# Nanobody variants against Bacillus subtilis beta-glucanase

Target, beta-glucanase from Bacillus subtilis: QTGGSFFDPFNGYNSGFWQKADGYSNGNMFNCTWRANNVSMTSLGEMRLALTSPAYNKFDCGENRSVQTYGYGLYEVRMKPAKNTGIVSSFFTYTGPTDGTPWDEIDIEFLGKDTTKVQFNYYTNGAGNHEKIVDLGFDAANAYHTYAFDWQPNSIKWYVDGQLKHTATNQIPTTPGKIMMNLWNGTGVDEWLGSYNGVNPLYAHYDWVRYTKK

Starting nanobody, numbered sequentially along its chain: ELQLVESGGGLVQAGGSLTVSCAASGFTSSIFEVGWSRQAPGKERELVAMINGGGITVYADTVEGRFTISRDNAKNTLYLQMNSLKPEDTAMYYCVALAYDVVGGRRYGGLYWGQGTQVTVSG

Every structure here is a prediction, and every outcome is inferred from those structures without any measurement.

## CDR2 and the CDR3 tyrosine

Problem 1. Ile56 in the binder's CDR2 only grazes target Thr98. How does I56R compare with the start?

Solution. It ranks lower, and the start remains the running best. The mutant cannot be placed reliably on the target, so no contacts explain the result.

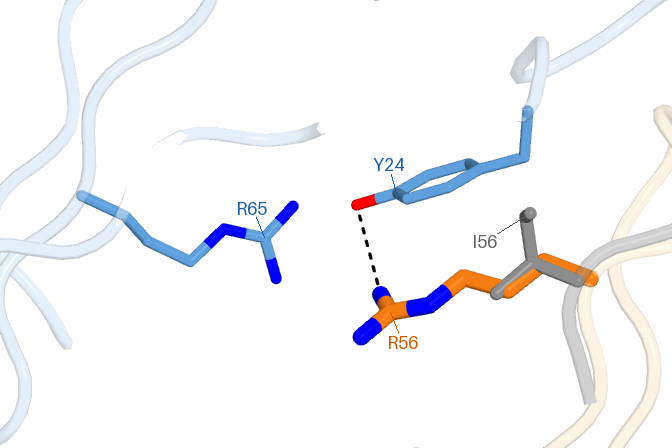
I56R near target Tyr24 and Arg65, with the old binder laid onto the new pose, the old side chain gray, the new one orange and target residues blue. The close-ups each come from a single predicted structure, whose polar contacts are dashed; only those that persist from model to model count as bonds in the text.

Problem 2. Binder Tyr100, in CDR3, lies against target Met29, Trp103 and Tyr123 and hydrogen-bonds to Glu105. What happens when Y100F removes its hydroxyl?

Solution. The ranking is about level, and the edit is not kept. Phe100 loses the hydrogen bond but retains the packing, which suggests that the ring matters more than the hydroxyl.

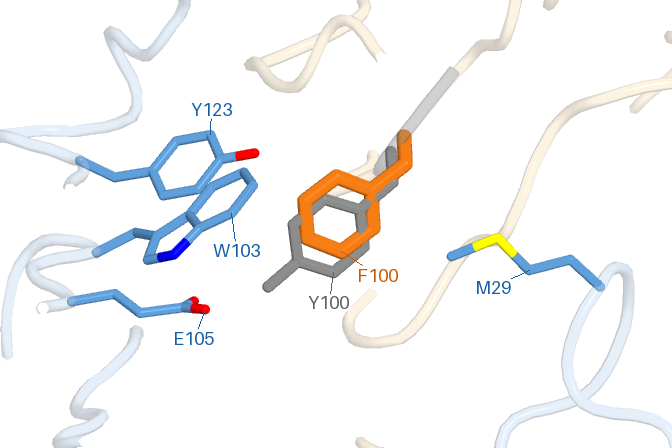
Y100F among target Met29, Trp103, Glu105 and Tyr123.

Problem 3. Binder Asn52, in CDR2, rests on target Thr98 and hydrogen-bonds to it. How does N52D fare?

Solution. It comes out ahead in the prediction and becomes the running best. Asp52 still contacts Thr98, though without the hydrogen bond in this model. Its negative charge may suit nearby target Arg65, but the direct contacts do not explain the gain.

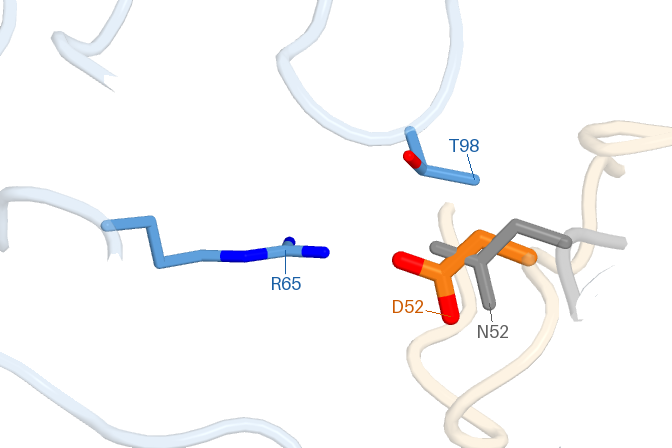
N52D beside target Arg65 and Thr98.

Problem 4. Binder Gly53 brushes target Tyr24, and binder Ile56 brushes target Thr98. What do G53N and I56R do together?

Solution. The mutant roughly ties with the running best, and neither edit is kept. Asn53 meets target Tyr24 and hydrogen-bonds to Asn26. Arg56 bonds to the target's Thr98 backbone and forms a salt bridge with Asp99, but sits near the positive Arg65 and Lys178. That repulsion, and a lost salt bridge from binder Arg107 to target Asp107, may offset the gains.

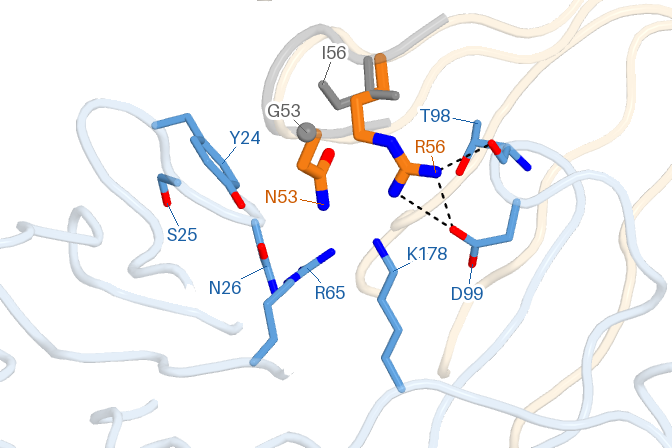
G53N and I56R with target Tyr24, Asn26, Arg65, Thr98, Asp99 and Lys178.

## CDR3 around target Trp103

Problem 5. Binder Tyr100 contacts target Met29, Trp103, Glu105 and Tyr123. What follows when Y100I replaces the ring with a branched side chain?

Solution. The modelled interface deteriorates, so tyrosine stays. Ile100 reaches only Met29 and Trp103, and binder Phe32 shifts off target Tyr94 and Trp103. A flat ring probably fits this aromatic surface better than isoleucine does.

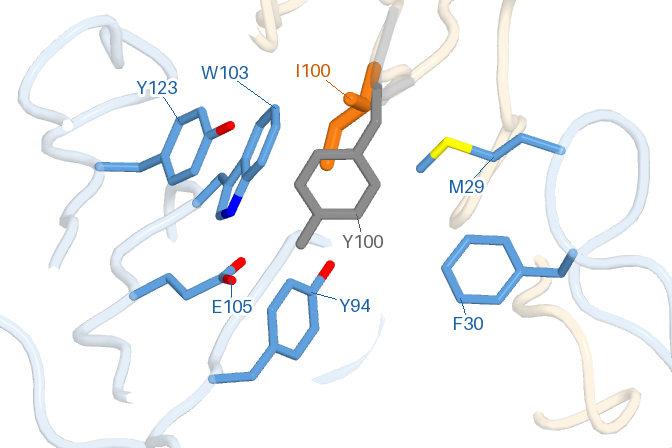
Y100I with target Met29, Tyr94, Trp103, Glu105 and Tyr123.

Problem 6. Binder Leu98 sits against target Pro97 and Trp103, sharing the tryptophan with binder Tyr100. Where does a mutant with L98A and Y100F rank?

Solution. It ranks far lower, has no dependable bound model and is dropped. Since Y100F alone changes little, the likelier cause is that alanine is too short to supply the leucine's hydrophobic packing.

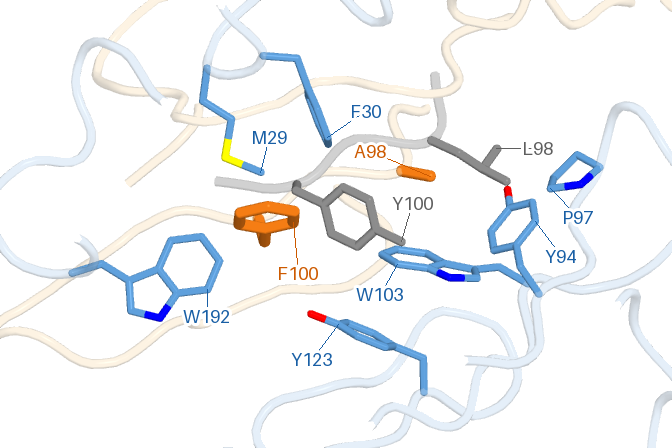
L98A and Y100F with target Met29, Pro97, Trp103 and Tyr123.

## CDR3 between target Trp103 and Trp192, and CDR2

Problem 7. Binder Arg107 forms salt bridges with target Glu105, Asp107 and Glu109, hydrogen-bonds to Tyr123 and Glu131, and leans on Trp192. Binder Gly110 skims target Trp103 and Gly126. What is the effect of R107P with G110S?

Solution. The modelled interaction gets much weaker, and both edits are set aside. The binder's placement is uncertain. Both edits restrict the loop's backbone and one removes a charge, but this mutant cannot separate their effects.

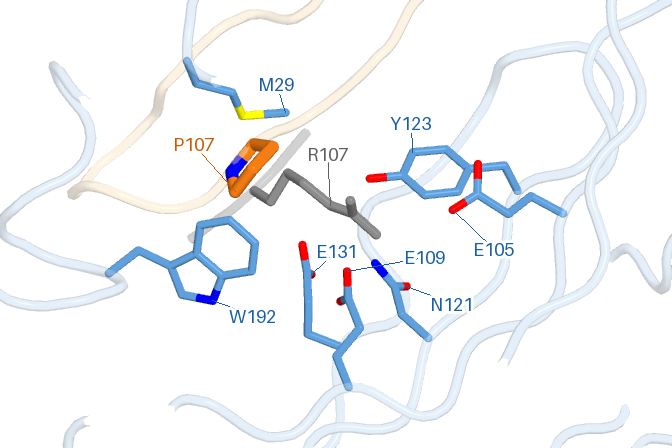
R107P with target Glu105, Glu109, Tyr123, Glu131 and Trp192.

Problem 8. Binder Gly109 lightly contacts target Trp103, Tyr123, Gly126 and Gly128, next to the patch under binder Tyr100. How do Y100F and G109A fare together?

Solution. The pair comes out far behind in the prediction and is discarded, with no trustworthy pose. Because Y100F is tolerated alone, suspicion falls on Ala109, whose methyl group may crowd the target or disfavor a turn that glycine allows.

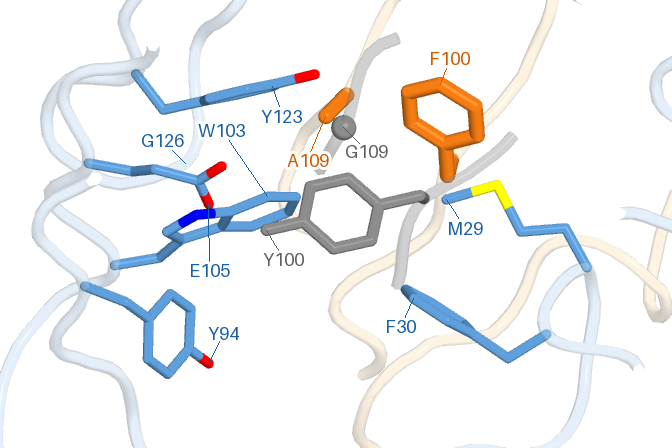
Y100F and G109A with target Met29, Trp103, Tyr123 and Gly126.

Problem 9. Binder Gly104 just reaches target Glu191, while binder Arg107 pairs with target Glu105, Asp107 and Glu109. What do G104Y and R107K do?

Solution. This mutant ranks far lower, and the running best stands. No reliable complex emerges. Lysine preserves the charge, so charge alone appears insufficient here, but either its different shape or the bulk of Tyr104 could be responsible.

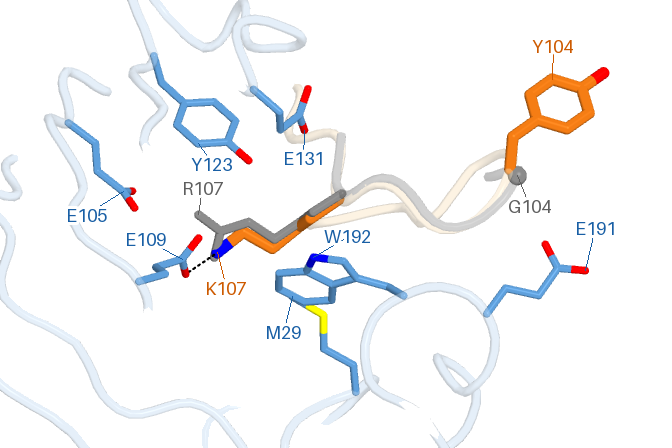
G104Y and R107K with target Glu105, Glu109, Glu191 and Trp192.

Problem 10. Binder Arg107 faces the target's acidic cluster, and binder Gly109 lies at the edge of target Trp103 and Tyr123. What if R107P and G109R move the arginine along the loop?

Solution. The modelled interface deteriorates, and the pair is not kept. Pro107 lies against target Met29, Val189 and Trp192, while Arg109 contacts target Trp103 and Tyr123 and pairs with Glu105. CDR1 also shifts, with binder Phe32 leaving target Tyr94, so accommodating Arg109 may cost packing elsewhere.

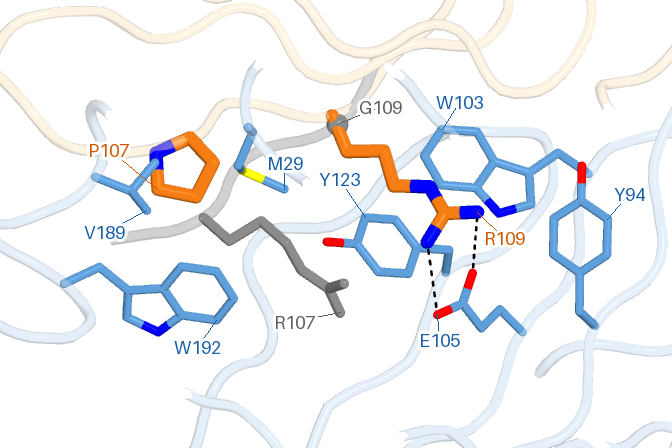
R107P and G109R with target Met29, Trp103, Glu105 and Trp192, the old binder laid onto the new pose.

Problem 11. Binder Ala99 makes glancing contact with target Trp103, against which binder Tyr100 rests. How does A99F with Y100I compare?

Solution. It falls far behind in the prediction and is dropped, without a credible bound arrangement. Y100I is already unfavorable alone, and a bulky Phe99 may disturb the loop further.

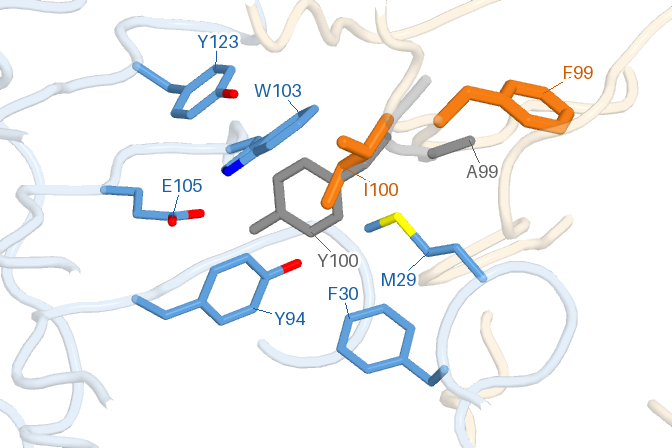
A99F and Y100I with target Met29, Phe30, Tyr94 and Trp103.

Problem 12. Binder Ile56 still grazes target Thr98, and binder Arg107 still holds its salt bridges. What results from combining I56R and R107P?

Solution. The modelled interaction gets stronger, and both edits join N52D in the running best. Arg56 hydrogen-bonds to target Thr98 and pairs with Asp99, despite nearby Arg65 and Lys178. Pro107 nestles against target Met29, Val189 and Trp192, and binder Gly105 gains backbone-to-backbone hydrogen bonds with target Glu191 and Trp192. Binder Tyr100 loses target Glu105 and Tyr123. Proline may set a loop shape that compensates for the lost salt bridges, though neither edit can take sole credit. The result also points toward G110S and G109R as the liabilities in the earlier proline mutants.

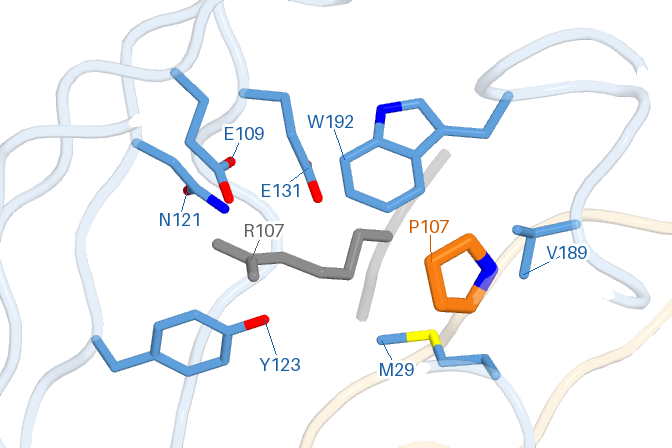
R107P with target Met29, Glu109, Val189 and Trp192.

## CDR1 and CDR3 around target Phe30 and Trp103

Problem 13. Binder Phe32, in CDR1, contacts target Asn26, Tyr94 and Trp103. What does F32I do?

Solution. The rank hardly moves, and phenylalanine stays. Ile32 keeps target Asn26 and trades the other partners for Phe30, apparently an even exchange of hydrophobic contacts.

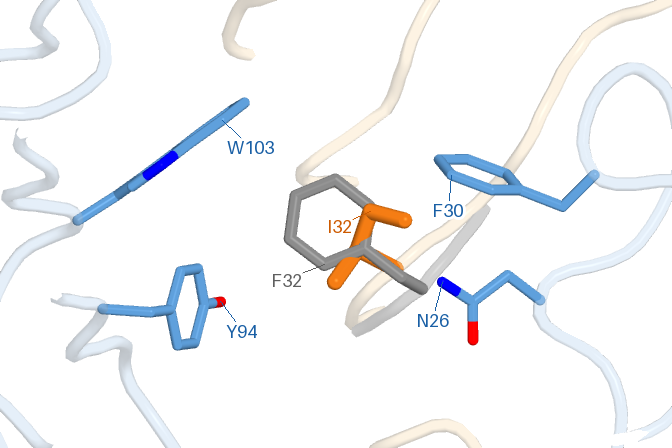
F32I among target Asn26, Phe30, Tyr94 and Trp103.

Problem 14. Binder Ser29 hydrogen-bonds through its backbone to target Asn28. How does S29F fare?

Solution. It ranks far lower and is rejected, with no well-defined pose. Although the original bond uses the backbone, a large ring may keep CDR1 from settling against this target loop.

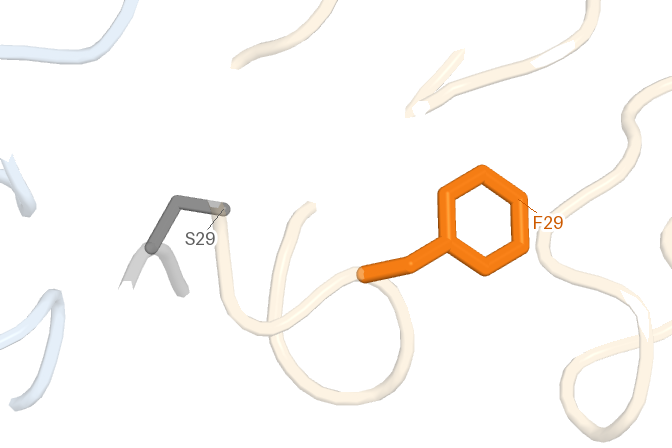
S29F with the old binder laid onto the new pose and no target residue close enough to draw.

Problem 15. Binder Tyr100 now lies against target Met29, Phe30 and Trp103. What does Y100F do in this setting?

Solution. The modelled interface is essentially unchanged, and tyrosine is retained. Phe100 has the same partners, again suggesting that the ring does the work.

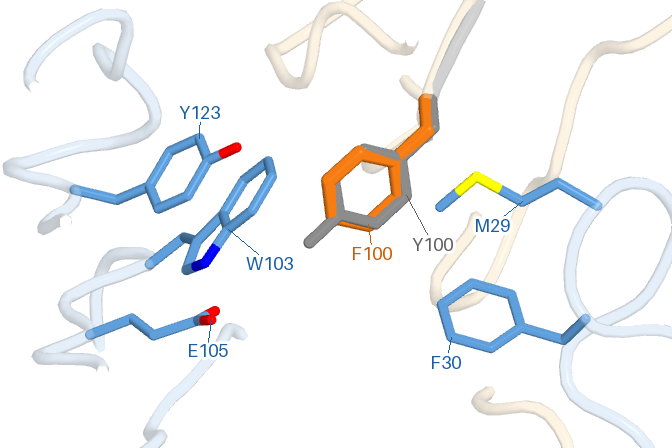
Y100F with target Met29, Phe30, Trp103, Glu105 and Tyr123.

Problem 16. Binder Leu111, in CDR3, has marginal contact with target Trp103, Asn125 and Gly126. Where does L111I rank?

Solution. It ranks higher and becomes the running best. Ile111 settles against target Gly126. Branching closer to the backbone may help it fit this loop, where glycine leaves the main chain exposed.

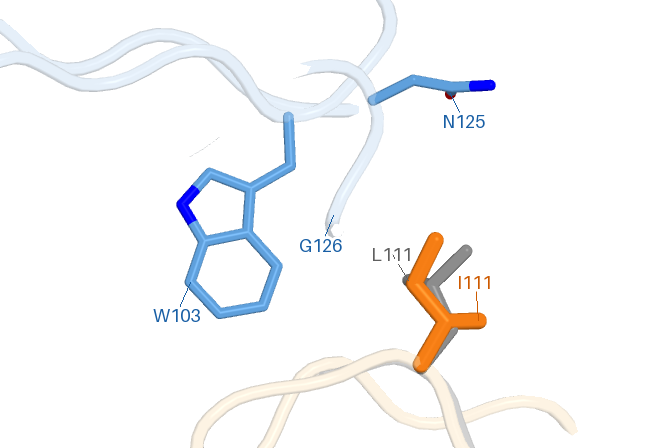
L111I beside target Trp103, Asn125 and Gly126.

Problem 17. Binder Ser30 hydrogen-bonds to the backbone of target Gly27 and Met29 and touches Phe30. What is the effect of S30L?

Solution. The modelled interaction gets weaker, so serine stays. Leu30 instead contacts target Ser25 and makes a backbone bond with Asn28, while binder Phe32 loses target Trp103. Replacing a small hydrogen-bonding side chain with a larger nonpolar one probably displaces CDR1.

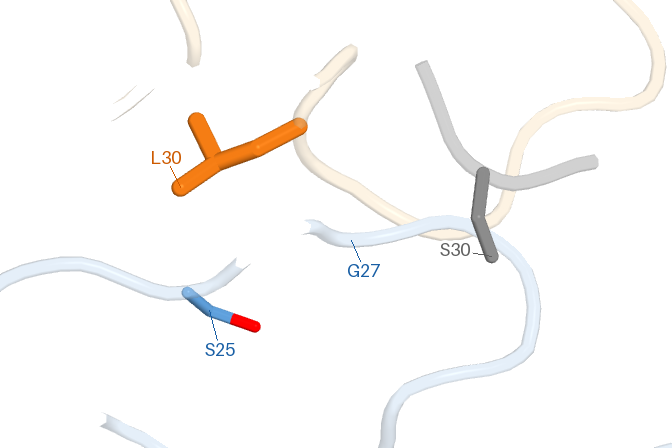
S30L near target Ser25 and Gly27, with the old binder laid onto the new pose.

## The whole interface

The best design overall carries N52D, I56R, R107P and L111I. It ranks far higher than the start, and its interface is predicted with confidence.

Final nanobody: ELQLVESGGGLVQAGGSLTVSCAASGFTSSIFEVGWSRQAPGKERELVAMIDGGGRTVYADTVEGRFTISRDNAKNTLYLQMNSLKPEDTAMYYCVALAYDVVGGRPYGGIYWGQGTQVTVSG

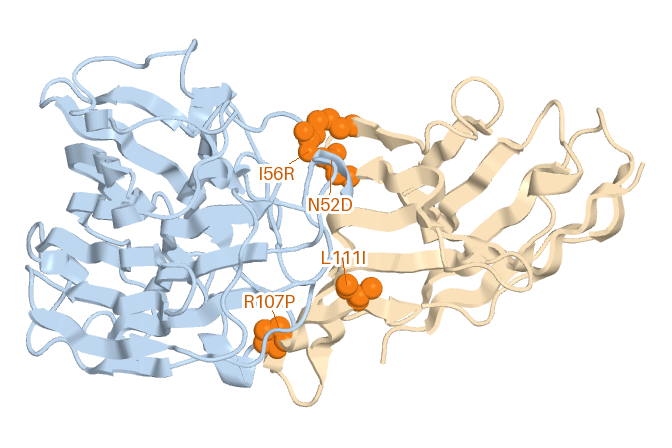
The final complex, with the target pale blue, the binder pale orange and the side chains that differ from the start as orange spheres.

The predictions favor a hydrophobic center over target Trp103, with leucine at binder position 98, an aromatic ring at 100 and isoleucine at 111 against target Gly126. Binder position 32 accepts phenylalanine or isoleucine. Beside target Thr98 and Asp99, they favor binder Asp52 and Arg56, although the arginine comes out ahead only when paired with Pro107, which meets target Met29, Val189 and Trp192.

The predictions also favor keeping small serines at binder positions 29 and 30 and avoiding isoleucine at 100. Binder Ala99 and the glycines at 104, 109 and 110 are probably best left small, though that evidence comes only from paired edits.